The target is a DYW domain-containing protein from Mesangiospermae.

Target sequence: MFEKAEEIIQTMPMEPDASMLKSLLGACRTHKNLELGKKAGHRLIEAAPNDHAGYVLLSNIYALDGNWRGVHKVRKLMLDRGVLKIPGSSSVELNGVIHEFISGDKNHSRKRDIYKMLSEIYQKLKNTGYTPDTSQVLLDIDDEDVKESSLALHSEKLAIAFGLISTAPGMPIRVVNNLRICGDCHNAIKLLSKIYVRSIIVRDVNRFHHFREGSCSCGDYW

Starting minibinder: SEEEKKEIREFLEEILNIVENTPLGKSGRKIIIVILEEVESELTDEDLIELSRKIIEKLKAMN

In silico complex, binder last:
Amino acid sequence: MFEKAEEIIQTMPMEPDASMLKSLLGACRTHKNLELGKKAGHRLIEAAPNDHAGYVLLSNIYALDGNWRGVHKVRKLMLDRGVLKIPGSSSVELNGVIHEFISGDKNHSRKRDIYKMLSEIYQKLKNTGYTPDTSQVLLDIDDEDVKESSLALHSEKLAIAFGLISTAPGMPIRVVNNLRICGDCHNAIKLLSKIYVRSIIVRDVNRFHHFREGSCSCGDYW
Amino acid sequence: SEEEKKEIREFLEEILNIVENTPLGKSGRKIIIVILEEVESELTDEDLIELSRKIIEKLKAMN
């Protein structure tokens, strides 16, 4: 079920071209063409100020030069222009250890168990009539089945799957998000609180969401 | 200088290898094209200019 979406996420760079960019920057450094790279970065920004390509190139070249003021300047420019995207992550603290997840995360020692629980979660959600909200998918994906699978791999769902396998029944599950919960995850977590009879508490960037018995303390306004 | 031409040729050949062996999105193709255009604008050697243009045309033919 998640295999094709997982494959796309795992083989797709965080930026679509991350593998290429790493190789290109290596070539620029090896052949002492960093100044040409800076010119290219500025030219890309001038031609397409809303496209992240030039900013990412220039920022990485400044970092290779050790020019951290340049890196900061580019990052600030990206933020000011709304180009910079901050990856979403979700954390669960368990026995004094913080477990952090990003979408499609395979780096956890219990990844096999987490993904098995995620499959169970998705199946139970479907049995309640839950329909994934693919309008929340920001990845450049055309296939609706793959869009649905990518929503299932959001960091919030991974964190909750981990919480379910790692805590005794009836214990609350506490998650910290660095971004606002997306609408699909919010709906899914409401249902999961009812299905698994768990109190699920998610702190996102704005507030605490207390999910219990199919509802959220925010009243669906966040 | 001949050493500069050798370095530029090796750079262009490494770029070609990246183009042939690395998955490329629209942004990646755009980045490489602009870098090659910057390199070409500083070249006078016709063989190196032709190599650069062949790589650019290969990138533009990708969909």

All structures and binding changes described here were computed, and none was checked by experiment.

## Step 1: Phe11→Tyr

Phe11, on the binder's first helix, rested against the target's Ala27, Cys28, His31 and Asn33. Substituting tyrosine was predicted to reduce binding sharply, so the starting design remained the baseline. The variant could not be placed reliably on the target. Tyrosine adds only a hydroxyl, which suggests that this site lacked either room or a hydrogen-bonding partner for it.

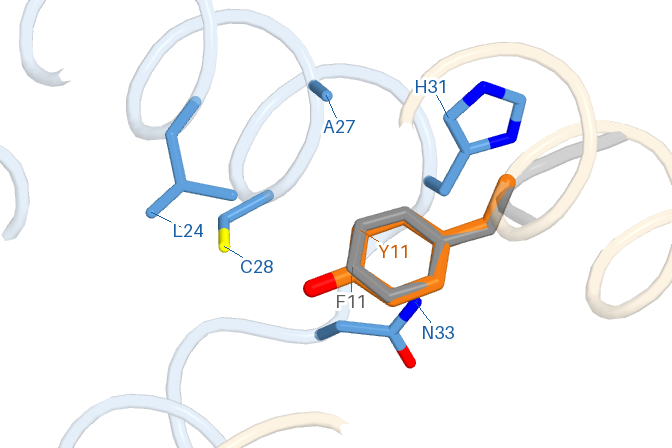
Phe11→Tyr overlaid on the baseline pose, with the old side chain gray, the new one orange, and target Leu24, Ala27, Cys28, His31 and Asn33 blue. Dashes in these pictures mark polar contacts in a single prediction; the text follows the consensus of the predictions, so the two can differ.

## Step 2: Glu42→Arg

On the binder's second helix, Glu42 touched target Leu36 and formed a salt bridge with target Lys39. With arginine there, the binder was expected to bind less strongly, and the substitution was dropped. No dependable pose emerged, but the charge reversal probably turned attraction to Lys39 into repulsion.

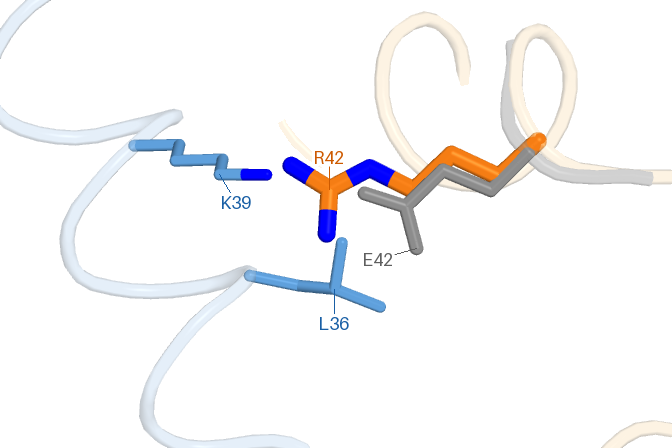
Glu42→Arg overlaid on the baseline pose beside target Leu36 and Lys39.

## Step 3: Phe11→His

Histidine replaced the binder's phenyl ring lying against target Ala27, Cys28, His31 and Asn33. The variant was modelled as much looser than the baseline and was set aside. Its position on the target was uncertain. Histidine is smaller than phenylalanine and tyrosine is larger, yet both are more polar, so the site seems to prefer a nonpolar ring.

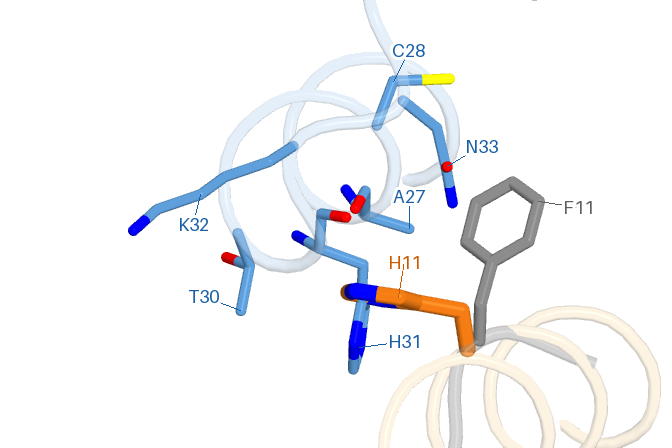
Phe11→His overlaid on the baseline pose near target Ala27, Cys28, His31 and Asn33.

## Step 4: Glu57→Asp

Glu57, on the binder's third helix, had no lasting contact with the target. With the shorter aspartate, predicted affinity rose, and this variant became the baseline. Asp57 made no lasting contact either, so the contacts do not explain the gain.

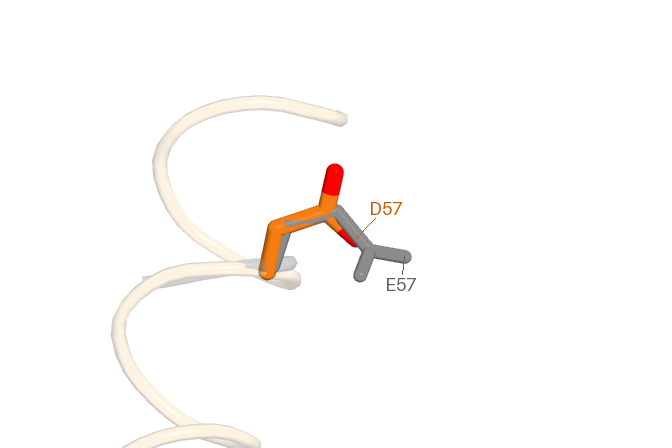
Glu57→Asp, with no target residue near enough to be drawn.

## Step 5: Glu7→Lys, Glu14→Gly, Pro23→Tyr, Leu24→Phe

The binder's Glu7 and Glu14, both on the first helix, hydrogen-bonded to target His31, and Glu14 also lay against target Ala27. In the binder's following loop, Pro23 grazed target Pro16, Asp17 and Met20, while binder Leu24 leaned on that same methionine.

Together the substitutions hurt predicted binding badly, and none was kept. The complex was too uncertain to yield contacts. Losing the bonds to His31, putting a flexible glycine in a helix and crowding the loop with rings are all possible causes.

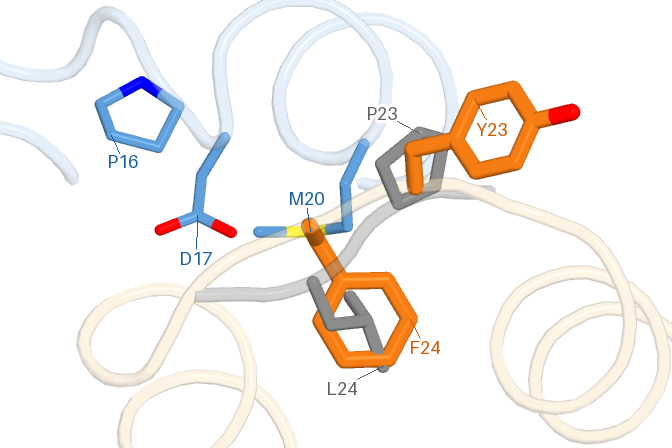
Pro23→Tyr and Leu24→Phe overlaid on the baseline pose by target Pro16, Asp17 and Met20.

## Step 6: Glu10→Ala, Thr22→Phe, Lys30→Arg, Lys60→Asp

Binder Glu10, on the first helix, only brushed target His31, and the loop's Thr22 sat against target Ser19 and Met20. On the second helix, Lys30 formed a salt bridge with target Asp51, whereas Lys60 on the third had no regular partner in the target.

The computed effect was unfavorable, and the baseline stood. Arg30 kept the salt bridge and touched target Leu44, Phe22 added target Ser23, and the contacts at the other two positions were unchanged. Extra contacts therefore did not guarantee a better prediction.

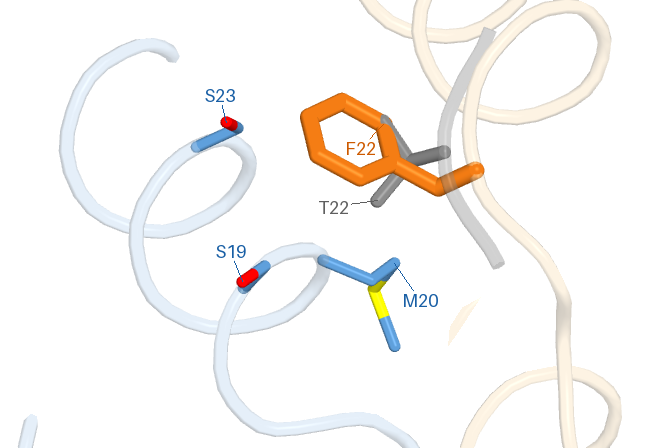
Thr22→Phe in the combined variant, with target Ser19, Met20 and Ser23.

## Step 7: Thr22→Phe

Here the binder's Thr22, next to target Ser19 and Met20, was substituted alone. This reduced predicted binding, so threonine stayed. The ring kept both neighbors and again reached target Ser23, but the salt bridge between binder Glu42 and target Lys39 disappeared. The bulkier side chain may have nudged the binder out of its best fit, and it could account for at least part of the loss in step 6.

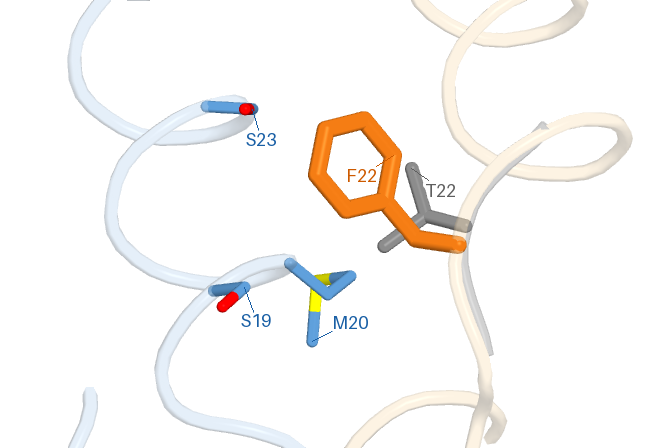
Thr22→Phe alone, with target Ser19, Met20 and Ser23.

## Step 8: Phe11→Leu, Gly25→Asn, Ile32→His, Glu42→Pro

Binder Phe11 occupied the patch around target Ala27 and Cys28, and the loop's Gly25 made a backbone hydrogen bond to target Asp17. On the second helix, Ile32 touched target Met20 and Glu42 paired with target Lys39.

So edited, the binder was expected to bind far less strongly and was discarded. It had no trustworthy placement. Proline tends to disrupt helices, and histidine is a polar neighbor for methionine, but no single substitution can be blamed.

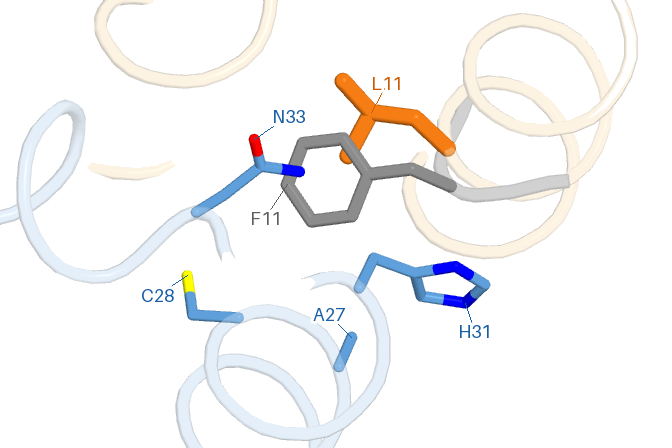
Phe11→Leu overlaid on the baseline pose near target Ala27, Cys28, His31 and Asn33.

## Step 9: Gly25→Thr, Ser27→Thr, Lys30→Trp, Ser41→Lys

Binder Gly25 held target Asp17 through a backbone hydrogen bond. Along the second helix, Ser27 touched target Met14, Lys30 paired with target Asp51, and Ser41 had no consistent contact. The variant was modelled as tighter than the baseline, and all four substitutions were carried forward.

Thr25 kept the backbone bond, added another hydrogen bond to Asp17, and nestled against target Pro16 and Asp17. Trp30 gave up the salt bridge and covered target Leu44, Ala48 and Ala53, a nonpolar surface well suited to a broad ring. Thr27 made only glancing contacts, and Lys41 came close to the like charge of target Arg43. Elsewhere, binder Glu7 reached target Thr30, binder Glu42 gained a salt bridge to target Lys32, and binder Phe11 lost touch with target His31. Thr25 and Trp30 are plausible contributors, though neither was tested alone.

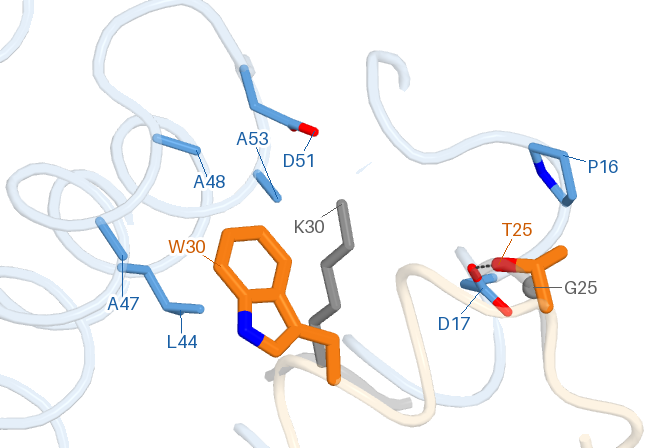
Lys30→Trp and Gly25→Thr, with target Pro16, Asp17, Leu44, Ala48, Asp51 and Ala53.

## Step 10: Glu14→Gln, Trp30→Thr, Glu37→Asp, Glu38→Val

Binder Glu14 touched target Ala27, and Trp30 covered target Leu44, Ala48 and Ala53. The second helix's Glu37 and Glu38 both formed salt bridges with target Arg43, with Glu38 also lying along target Lys39 and Ala40.

Computed affinity fell steeply, leaving the baseline unchanged. Without a credible pose the cause is a guess, but threonine would cover less nonpolar surface, valine cannot form a salt bridge, and aspartate has a shorter reach.

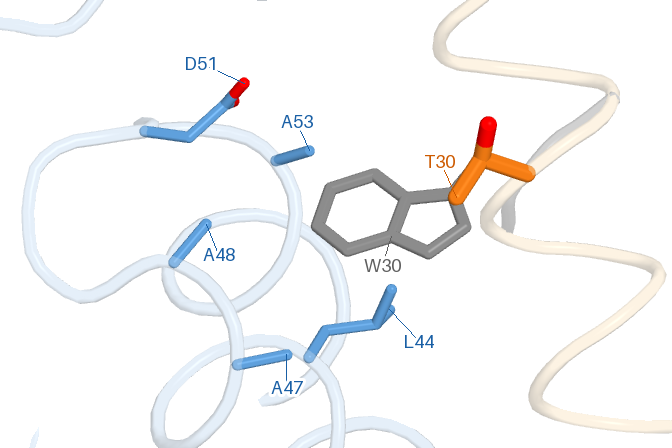
Trp30→Thr overlaid on the baseline pose by target Leu44, Ala47, Ala48, Asp51 and Ala53.

## Step 11: Glu7→Asn, Leu24→His, Ile31→Lys, Glu38→Asn

The binder's Glu7 touched target Thr30, its Leu24 met target Met20, and its Glu38 paired with target Arg43. Ile31, on the second helix, sat against target Leu44 and Ala53.

The combination greatly harmed predicted binding and was rejected. Its binding geometry was unresolved. Placing a charged lysine on nonpolar surface while removing a partner of Arg43 could explain the loss, although the effects cannot be separated.

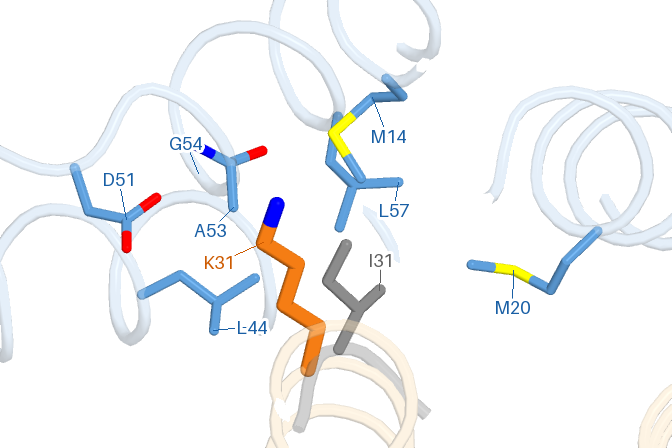
Ile31→Lys overlaid on the baseline pose near target Met20, Leu44, Ala53 and Leu57.

## Step 12: Ile8→Met

Ile8, on the binder's first helix, only skimmed target Lys32. Methionine was computed to be favorable for binding and joined the baseline.

Met8 itself just brushed target Asn33. However, binder Phe11 regained its contact with target His31, and binder Glu14 recovered its hydrogen bond to that histidine. Meanwhile the binder's Glu7, Ile31 and Glu42 lost contact with target Thr30, Leu44 and Lys32, respectively. The benefit may have been indirect, through better seating of the first helix.

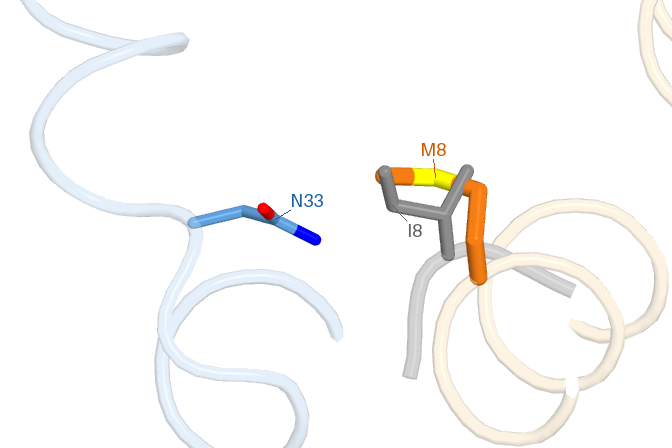
Ile8→Met near target Asn33, with the old binder overlaid on the new pose.

## Step 13: Glu14→Asp, Pro23→Asn, Glu37→Arg, Val39→Ile

Binder Glu14 engaged target Ala27 and His31, and Glu37 paired with target Arg43. The loop's Pro23 and the second helix's Val39 lightly touched target Asp17 and Leu36, respectively.

These substitutions cut predicted binding drastically and were not retained. The model gave no firm arrangement for the pair. Arg37 would probably repel Arg43, and Asp14 might fall short of His31, but neither was isolated.

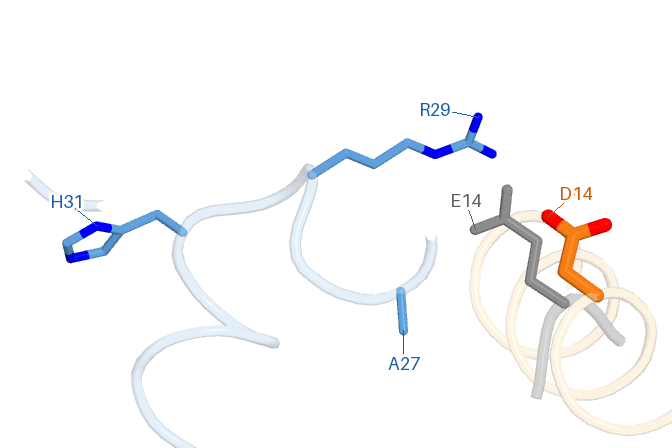
Glu14→Asp, with target Ala27, Arg29 and His31.

## Step 14: Glu37→Gln

Binder Glu37, salt-bridged to target Arg43, was exchanged for its neutral amide. The resulting binder was expected to bind much less strongly, so glutamate stayed. Gln37 still hydrogen-bonded to Arg43. Because the two side chains are almost the same size, the negative charge was probably what mattered.

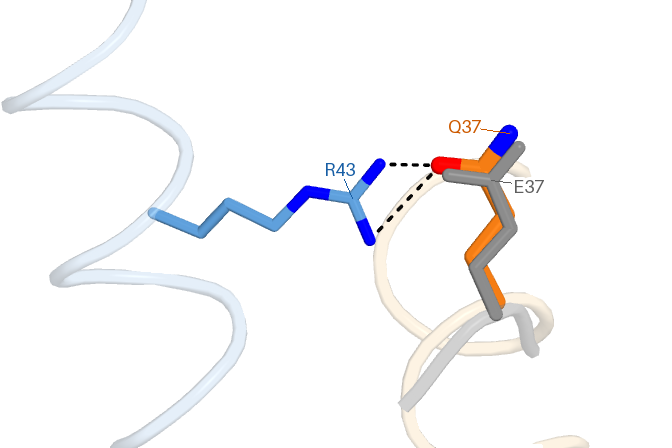
Glu37→Gln beside target Arg43.

## Step 15: Ile18→Phe

Ile18, on the binder's first helix, fitted against target Ser23 and Leu24. The phenylalanine variant was modelled as far looser than the baseline and was not adopted.

The binder shifted, bringing Phe18 onto target Ala18, Leu21 and Lys22. Binder Phe11 left target Ala27, Cys28 and His31 for target Leu25 and Arg29, and binder Ile15 also met Leu25. The ring was probably too bulky for the original fit.

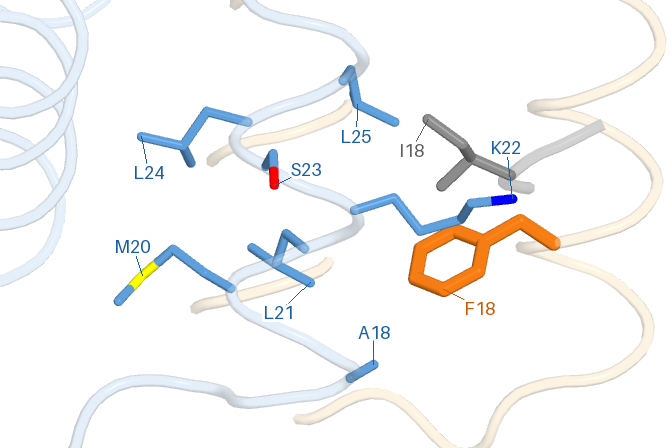
Ile18→Phe, with target Ala18, Leu21, Lys22, Ser23, Leu24 and Leu25.

## What the predictions favor

The best design came from step 12 and was predicted to bind far better than the start, with a confidently modelled interface. It carried Ile8→Met, Gly25→Thr, Ser27→Thr, Lys30→Trp, Ser41→Lys and Glu57→Asp.

Final sequence: SEEEKKEMREFLEEILNIVENTPLTKTGRWIIIVILEEVEKELTDEDLIELSRKIIDKLKAMN

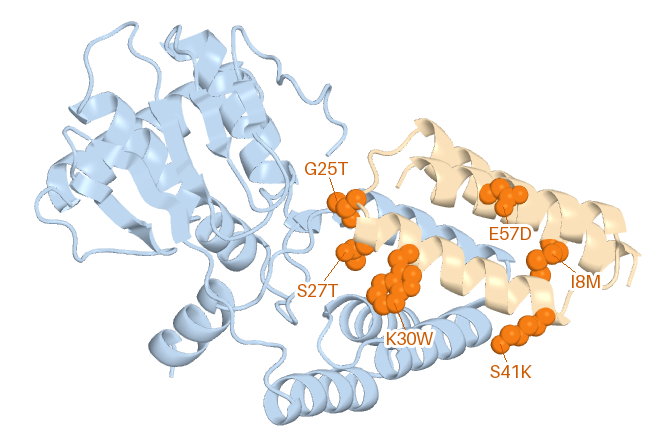
The final complex, with the target pale blue, the binder pale orange, and side chains that differ from the start as orange spheres.

On the binder's first helix, the predictions favor phenylalanine at 11 against target Ala27, Cys28 and His31, and a compact nonpolar residue at 18, with Glu14 supplying a hydrogen bond to His31. In the loop, they favor a small residue at 22, while the best design used Thr25 to bond with target Asp17.

On the second helix, they favor a nonpolar face (Trp30, Ile31, Val34 and Ile35) over target Ala40, Leu44, Ala53 and Leu57, although these positions were not tested singly. Beside it, glutamates at 37, 38 and 42 complement target Arg43 and Lys39, with the clearest evidence at 37. Met8 and Asp57 are also favored, despite little or no direct contact.

The things to avoid are polar rings at binder position 11, bulky rings at 18 or 22, and neutralizing or reversing the negative charges that face the target's Lys39 and Arg43.